# Redesigning a minibinder against a Pantoea tail fiber assembly protein

The target is a tail fiber assembly protein from Pantoea, or possibly one domain of it.

Target sequence: MSEQENLAAEQSEADQILPFEKRYFVSVNADHYIDGMMIAFSQADAENYSAMELAELTQAQFESVGQDCQLIGGEVVKGPPMVPELSTQAKQAILAARLREATQKVQMLQDAVDLDMATDEEKAQLTAWKKYRVLLSRADAEAQSPEEWPQPPA

Starting minibinder: SDEDGYAGFFSDGKYIIAYLDNDKYVIAKASGFPEDLQEELIGKYFTFKELKKIAEENELPFKIFRFSR

Computed backbone of the complex, before any changes:
């Protein structure tokens, strides 16, 4: 048996038994904002993402990525807030979700009131959430921008 | 180009589209999943960390933030 055959077999077997560790990739737009996040779960994924113009991050960097993050000089930083330009469909989805949340808040607070378990603060919150829900139900996804919609209670 | 989203998860036959609302995301679409899982996801709010966890637990590539200007 040649030494080259033994080394090749050992290297091949080591490659086969080594677990794949996740690798983390991001895409960056022209303004340096992170606009895509990809986790490679296999060697094939990692080869695919490495062949793209993506930046590889450490796990700690990837976990730190959030809303409005930029990649500048290899560092994840929080950039100025970006306000997305939303389609009518996206705005309709958001309004529906805000209405669902308001309904859940009202239901929980109303139960506390009905059971005579509500604090004075919870009673004030009930009134505020009911008012918010009424105003929100009047919002127009097509004609309005989100900054024109009512704000949820504090 | 006609579909906007802040986060998308794509695998063969499955995808999720989520929209950013202030500091949280609402899932608007969850195609290719069992109906009971879709009911747990669609129309509900998730933090960015929770979206990353959903993608990881389902072995979905976590692919797209899209901005329209």
């Amino acid at each position: 048996m040649s030494e080259q055959e033994n080394l090749a077999a050992e290297q091949s077997e080591a490659d086969q038994i080594l677990p794949f560790e996740k690798r983390y990739f991001v895409s960056v737009n022209a303004d340096h904002y992170i606009d895509g996040m990809m986790i490679a779960f296999s060697q094939a994924d990692a080869e695919n993402y490495s062949a793209m113009e993506l930046a590889e991050l450490t796990q700690a960097q990837f976990e730190s990525v959030g809303q409005d993050c930029q990649l500048i000089g290899g560092e994840v930083v929080k950039g100025p807030p970006m306000v997305p330009e939303l389609s009518t469909q996206a705005k309709q989805a958001i309004l529906a979700a805000r209405l669902r949340e308001a309904t859940q808040k009202v239901q929980m607070l109303q139960d506390a009131v009905d059971l005579d378990m509500a604090t004075d603060e919870e009673k004030a919150q009930l009134t505020a959430w009911k008012k918010y829900r009424v105003l929100l139900s009047r919002a127009d996804a097509e004609a309005q921008s989100p900054e024109e919609w009512p704000q949820p209670p504090a | 180009s006609d579909e906007d989203g802040y986060a998308g998860f794509f695998s063969d036959g499955k995808y999720i589209i989520a929209y950013l609302d202030n500091d949280k995301y609402v899932i608007a679409k969850a195609s290719g999943f069992p109906e009971d899982l879709q009911e747990e996801l669609i129309g509900k709010y998730f933090t960015f960390k929770e979206l990353k966890k959903i993608a990881e637990e389902n072995e979905l590539p976590f692919k797209i933030f899209r901005f329209s200007r």

Every structure and effect described here is computed from a prediction of the interface, not measured.

## Design 1: P61I and I64N

Together, P61I and I64N are predicted to destabilize the complex severely. In the starting binder, loop residue Pro61 grazes target Tyr49, and Ile64, on the fourth strand, grazes target Asp35 and Gly36. The new design cannot be placed reliably on the target, a loss that such faint contacts do not explain.

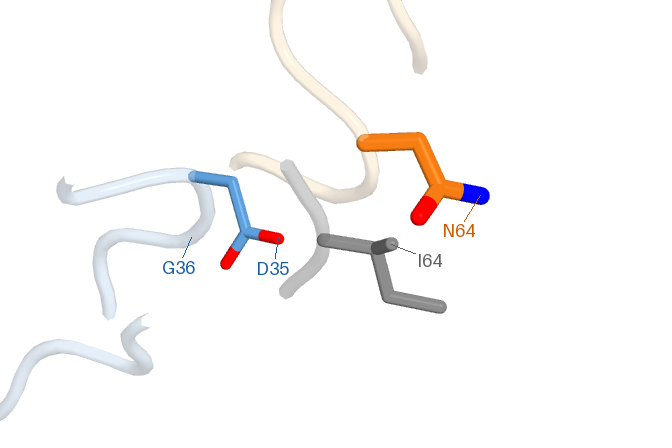
I64N beside target Asp35 and Gly36, with the old side chain in gray, the new in orange and target residues in blue. Only one of the repeated predictions is pictured each time, with dashes for its possible hydrogen bonds; the text goes by what most predictions agree on, which may be fewer bonds.

## Design 2: Y19R, E56Y and R69L

Y19R, E56Y and R69L bring a large predicted destabilization, leaving no dependable pose. Binder Tyr19 normally rests on Ala90, Ala93 and Ile94 of a target helix, a nonpolar patch that probably suits arginine poorly. Replacing binder Glu56 also removes its salt bridge to target Lys22, while binder Arg69 has no lasting contact to lose.

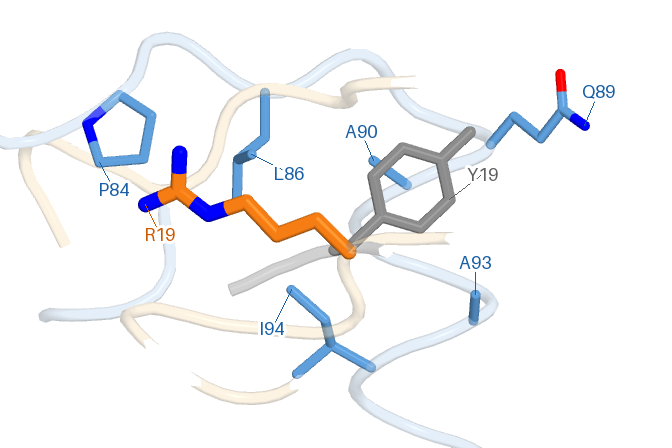
Y19R laid onto the earlier pose, near target Ala90, Ala93 and Ile94.

## Design 3: Y19P and R66P

With Y19P and R66P, the complex is predicted to be far less stable, and its arrangement becomes uncertain. Binder Arg66 has no steady partner, but Tyr19 gives up its packing against the target helix. Proline also lacks a backbone NH and may distort the binder's first strand.

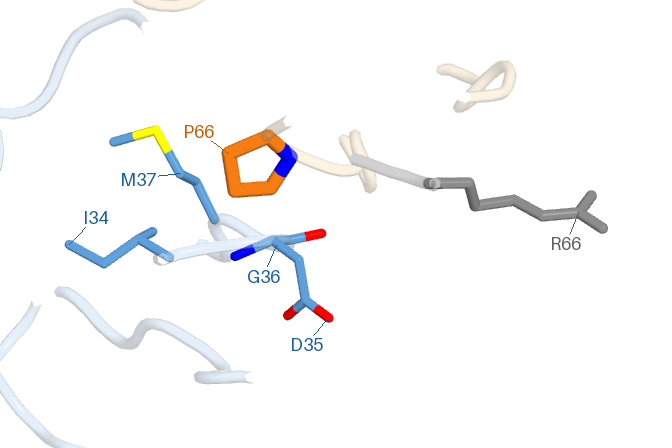
R66P laid onto the earlier pose, with target Ile34, Asp35, Gly36 and Met37.

## Design 4: E59K and F67Y

E59K and F67Y are predicted to stabilize the complex. Two glancing loop contacts become firmer: binder Lys59 lies against target Phe41, and binder Tyr67 against target Met82. Lysine's long hydrocarbon stem suits an aromatic neighbor, and the closer packing may outweigh a lost hydrogen bond from the binder's Gly43 backbone to target Arg100. Both changes carry forward, and this design replaces the start as the incumbent, the best so far.

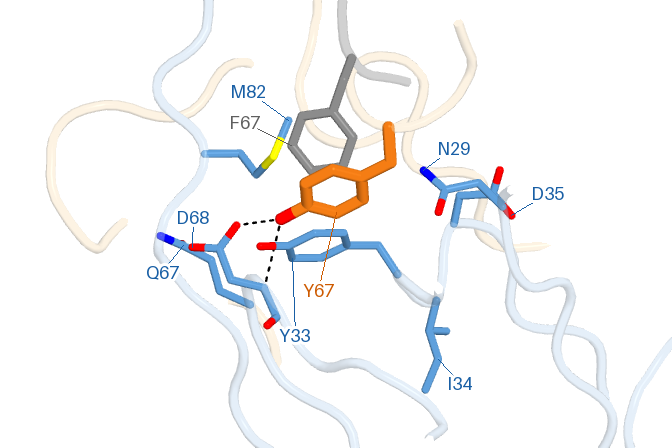
F67Y among target residues including Asn29, Asp35 and Met82.

## Design 5: E3Y, D21H and Y67R

Combining E3Y, D21H and Y67R sharply destabilizes the predicted complex, and no clear pose emerges. Binder Glu3 only brushes target Gln89, so the other changes look more costly. Histidine cannot reproduce the salt bridge from binder Asp21 to target Arg98, and arginine replaces the ring resting on target Met82.

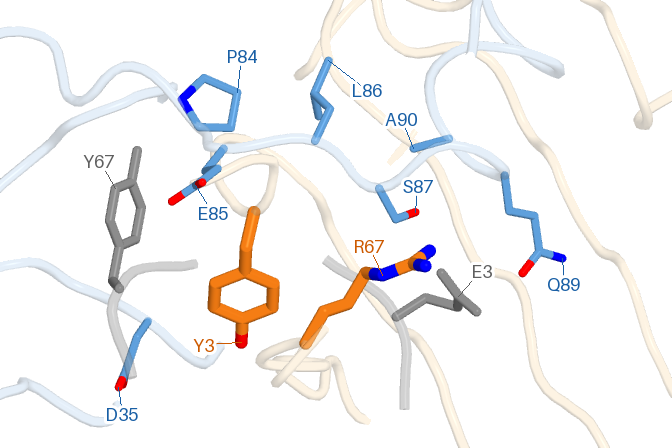
Y67R and E3Y laid onto the earlier pose, with target Pro84, Glu85 and Gln89.

## Design 6: Y45G and I64E

The prediction for Y45G and I64E is a much less stable complex, with no trustworthy placement. Glycine removes the binder ring that covers target Ala97. In the incumbent, binder Ile64 touches target Asp35 and pairs with its backbone, so glutamate there could bring two negative charges together.

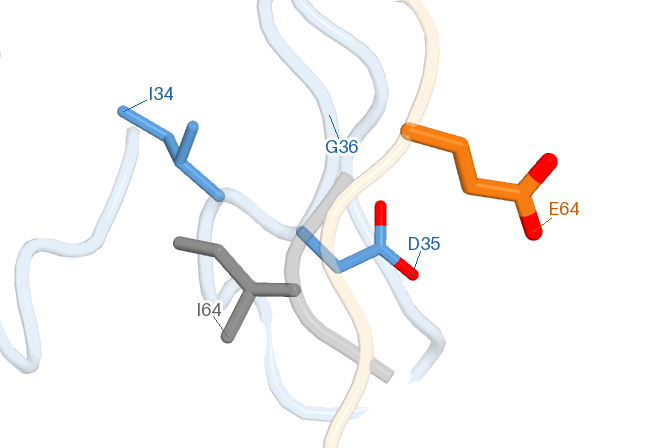
I64E laid onto the earlier pose, beside target Ile34, Asp35 and Gly36.

## Design 7: Y6L, K44V and F62H

Y6L, K44V and F62H are predicted to destabilize the complex greatly, leaving the pose unresolved. Binder Tyr6 makes no steady contact, and binder Lys44 sits near the like charge of target Arg100. Suspicion therefore falls on binder Phe62, which touches target Met37 and pairs with its backbone. A more polar histidine may suit that methionine less well.

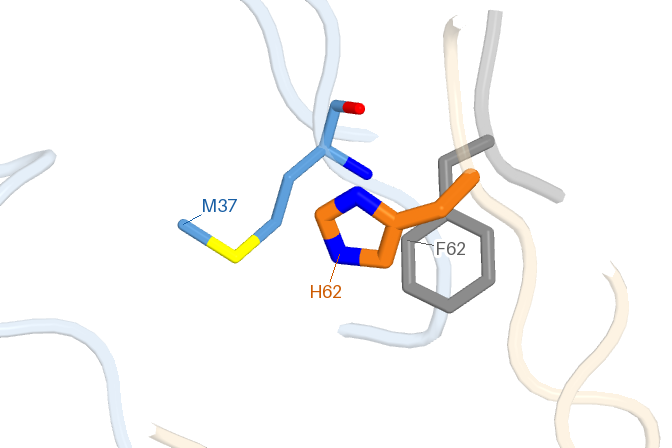
F62H next to target Met37.

## Design 8: L20H and K52R

L20H and K52R leave predicted stability about where it is. Binder His20 adds a hydrogen bond to target Gln67. Binder Arg52, like the lysine, touches target Met37 and bonds to the backbone of target Phe62 and Glu63, though no longer Val65. The gains and losses appear to cancel, and neither change is kept.

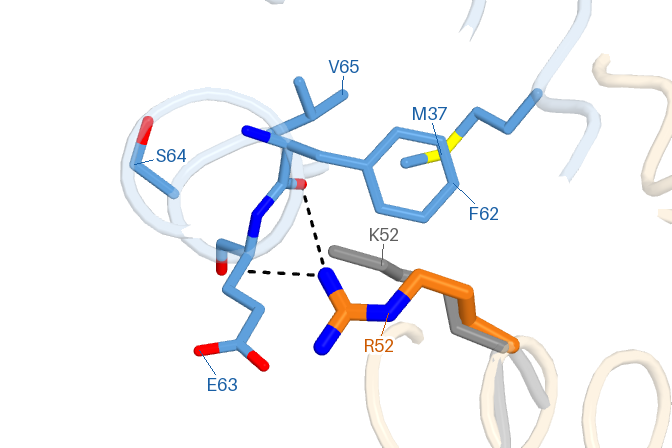
K52R with target Met37, Phe62, Glu63 and Val65.

## Design 9: L20Q, F62L and K63W

L20Q, F62L and K63W stabilize the predicted complex, giving a new incumbent. Binder Gln20 stays against target Gln67, and binder Leu62 keeps the backbone pairing with target Met37 despite losing side-chain packing. Where lysine only skims the target, binder Trp63 lays a broad ring on target Met38. Binder Phe10 also reaches target Met52. This nonpolar contact plausibly helps, though no single change can be credited.

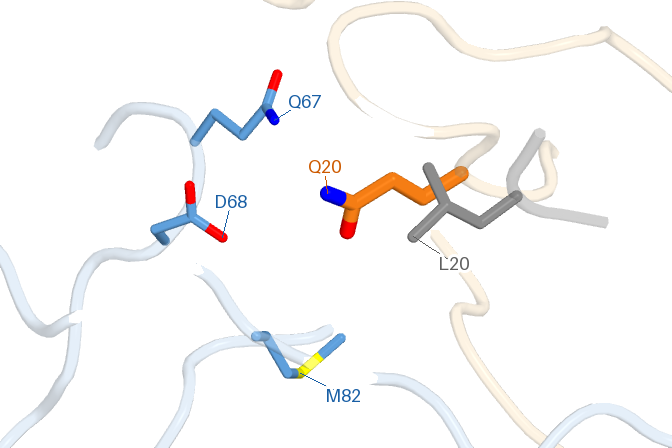
L20Q near target Gln67, Asp68 and Met82.

## Design 10: Y19N and D21W

For Y19N and D21W, the predicted destabilization is large, and the binder finds no convincing position. Asparagine is probably too small and polar to cover target Ala90, Ala93 and Ile94. Tryptophan adds bulk near target Ile94 while removing the charge that pairs with target Arg98.

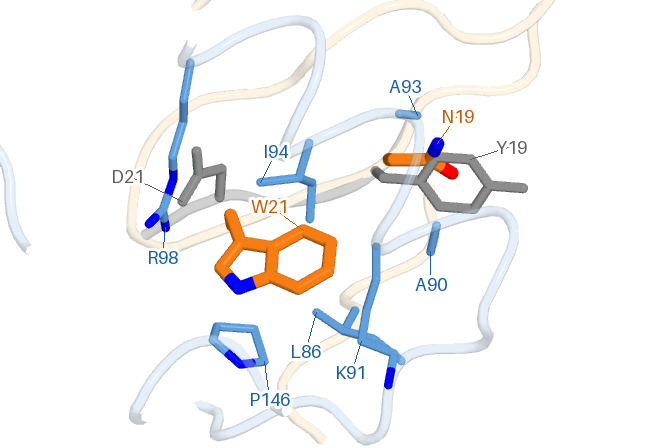
Y19N and D21W laid onto the earlier pose, with target Ala90, Ala93, Ile94 and Arg98.

## Design 11: Y19F, N22D and I64T

Y19F, N22D and I64T make little difference to predicted stability, so the incumbent stays. Binder Phe19 loses tyrosine's hydrogen bond to target Gln89 but still covers target Ala90 and Ala93, suggesting that the ring matters more than the hydroxyl. Binder Asp22 retains a backbone hydrogen bond to target Gln67. Binder Thr64, beta-branched like isoleucine and so suited to a strand, pairs with the backbone of target Asp35.

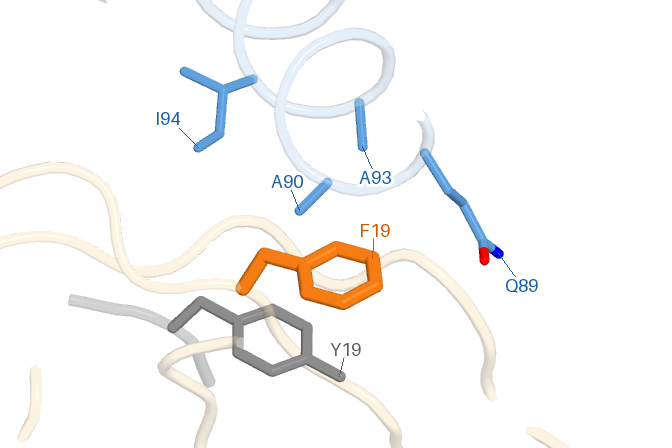
Y19F with target Gln89, Ala90, Ala93 and Ile94.

## Design 12: V26R, Y45M and I64Y

V26R, Y45M and I64Y are expected to destabilize the complex heavily, and no reliable pose remains. Binder Val26 fits against target Ala93, Ile94 and Ala97, an unlikely home for a long, charged arginine. The binder also loses its ring over target Ala97 and Glu101 and its beta-branching at position 64, so several causes are possible.

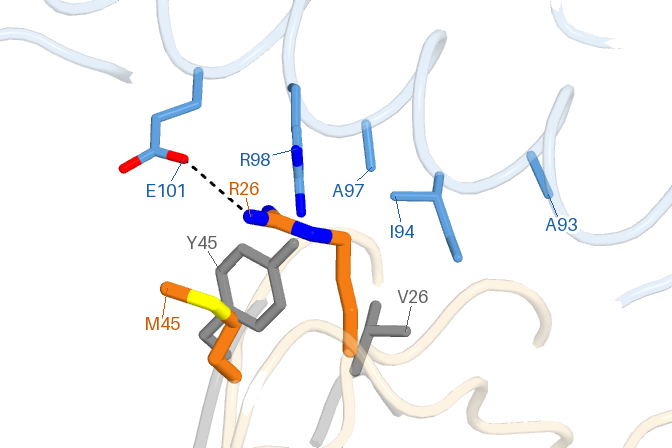
V26R and Y45M with target Ala93, Ile94, Ala97, Arg98 and Glu101.

## Design 13: Y6W and D23Y

Predicted stability holds roughly level with Y6W and D23Y. Binder position 6 still has no steady contact, and position 23 still only grazes target Gln67. The larger rings seem to find nothing more to cover, and neither is adopted.

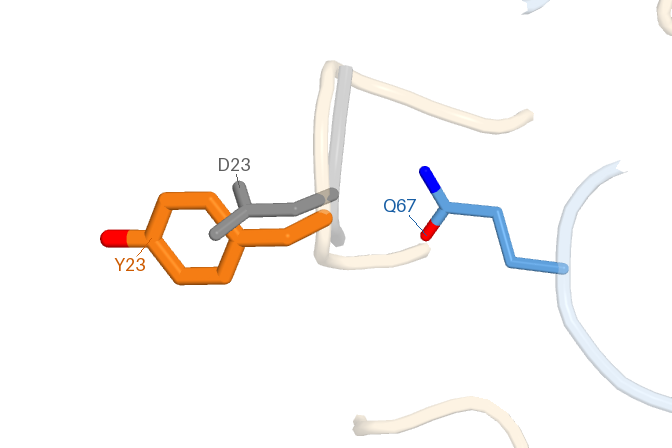
D23Y near target Gln67.

## Design 14: F10Y, Y19R and K52A

F10Y, Y19R and K52A strongly destabilize the modelled complex, leaving its geometry in doubt. The first change adds a hydroxyl to the binder ring on target Met52, and the second again offers a charge to the nonpolar helix patch. Alanine at binder position 52 cannot make lysine's hydrogen bonds to the backbone of target Glu63 and Val65.

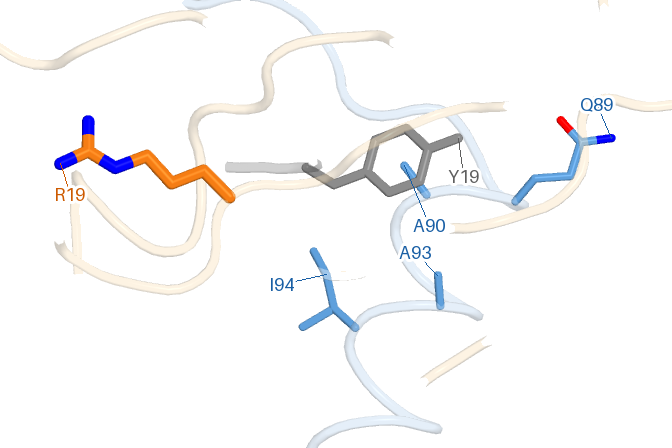
Y19R with target Gln89, Ala90, Ala93 and Ile94.

## Design 15: K24R and Y45F

With K24R and Y45F, the complex is predicted to gain stability, and both changes join the incumbent. Binder Arg24 preserves the salt bridge to target Glu101. Binder Phe45 stays on target Ala97 and now touches Arg98 instead of Glu101. Arginine's broader charged group or phenylalanine's more hydrophobic ring could be responsible.

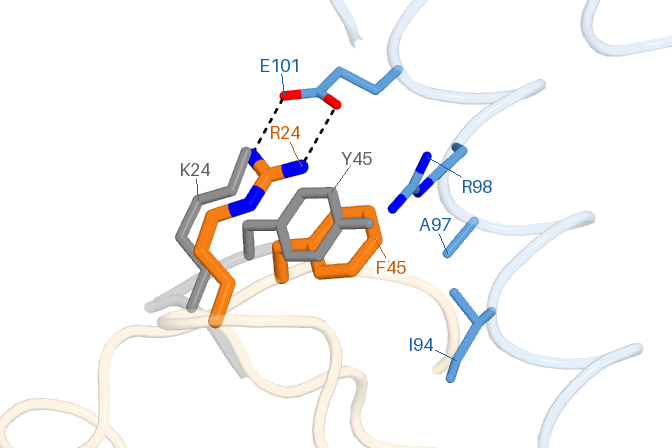
Y45F and K24R with target Ile94, Ala97, Arg98 and Glu101.

## Design 16: N22G and K44E

N22G and K44E are predicted to destabilize the complex and are dropped. Binder Glu44 turns a like-charge encounter with target Arg100 into a salt bridge. However, binder Gly22 loses the backbone hydrogen bond to target Gln67, and binder Ser68 loses its backbone pairing with target Glu85. These losses, perhaps with glycine's flexibility, may outweigh the new charge pair.

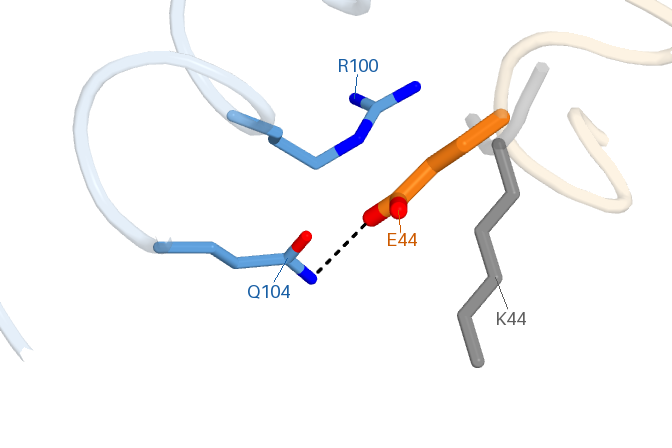
K44E with target Arg100 and Gln104.

## Design 17: V26T, L62R and S68I

V26T, L62R and S68I yield a less stable predicted complex, so the incumbent stands. Binder Thr26 still touches target Ile94 and Ala97, but the pose shifts. Backbone pairing with target Met37 passes from binder position 62 to Trp63, and binder Arg62 lies on target Met38, suggesting that the strand has slipped. Binder Ile68 loses serine's contacts with target Glu85 and Ser87.

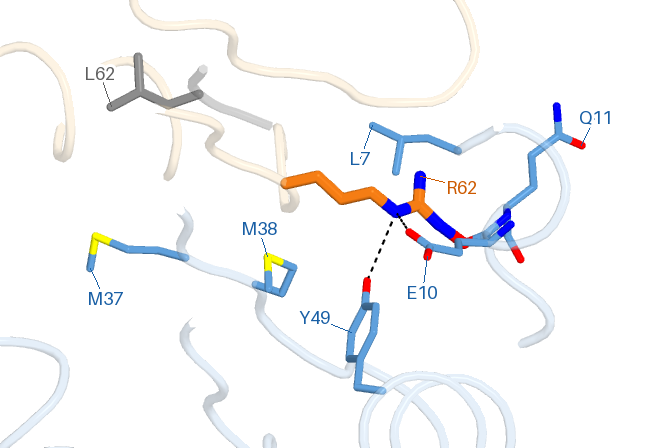
L62R with the old binder laid onto the new pose, showing target Met37, Met38 and Tyr49.

## The resulting binder

Design 15 is the best overall. It carries L20Q, K24R, Y45F, E59K, F62L, K63W and F67Y, and is predicted to form a far more stable complex than the start, with a confidently modelled interface.

Final sequence: SDEDGYAGFFSDGKYIIAYQDNDRYVIAKASGFPEDLQEELIGKFFTFKELKKIAEENKLPLWIFRYSR

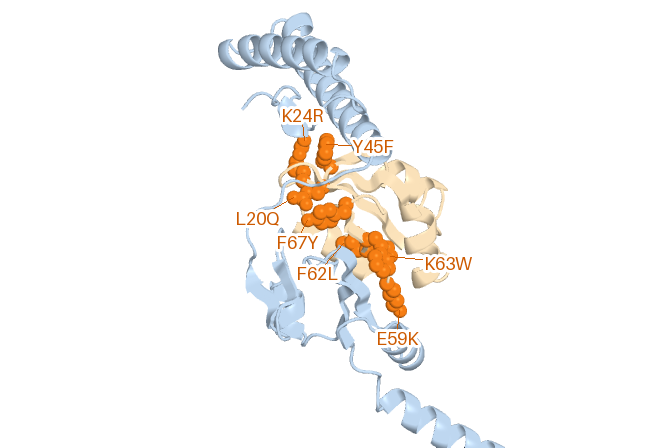
The final complex, with the target in pale blue, the binder in pale orange and side chains that differ from the start as orange spheres.

## What this target wants

Because the changes come in groups, preferences at single positions are inferences. On the target helix, the predictions favor nonpolar cover for Ala90, Ala93, Ile94 and Ala97: tyrosine or phenylalanine at binder positions 19 and 45, and a compact valine at 26. Alongside them, binder Asp21 and Arg24 complement the charges of target Arg98 and Glu101.

Along the target strand, they favor backbone pairing with Asp35 and Met37, using leucine or phenylalanine at binder position 62 and a beta-branched residue at 64. Binder Trp63, Lys59 and Tyr67 add packing on target Met38, Phe41 and Met82, respectively, while binder Phe48 covers target Met37, Val65 and Gly66. Binder position 52 suits lysine or arginine, long enough to donate hydrogen bonds to the target backbone.

The predictions disfavor designs that put charge on the nonpolar helix patch or at binder positions 62 and 64, strip the rings from 19 and 45, or give up Asp21. They also favor preserving the backbone hydrogen bonds at binder positions 22 and 68, even when a new salt bridge is on offer elsewhere.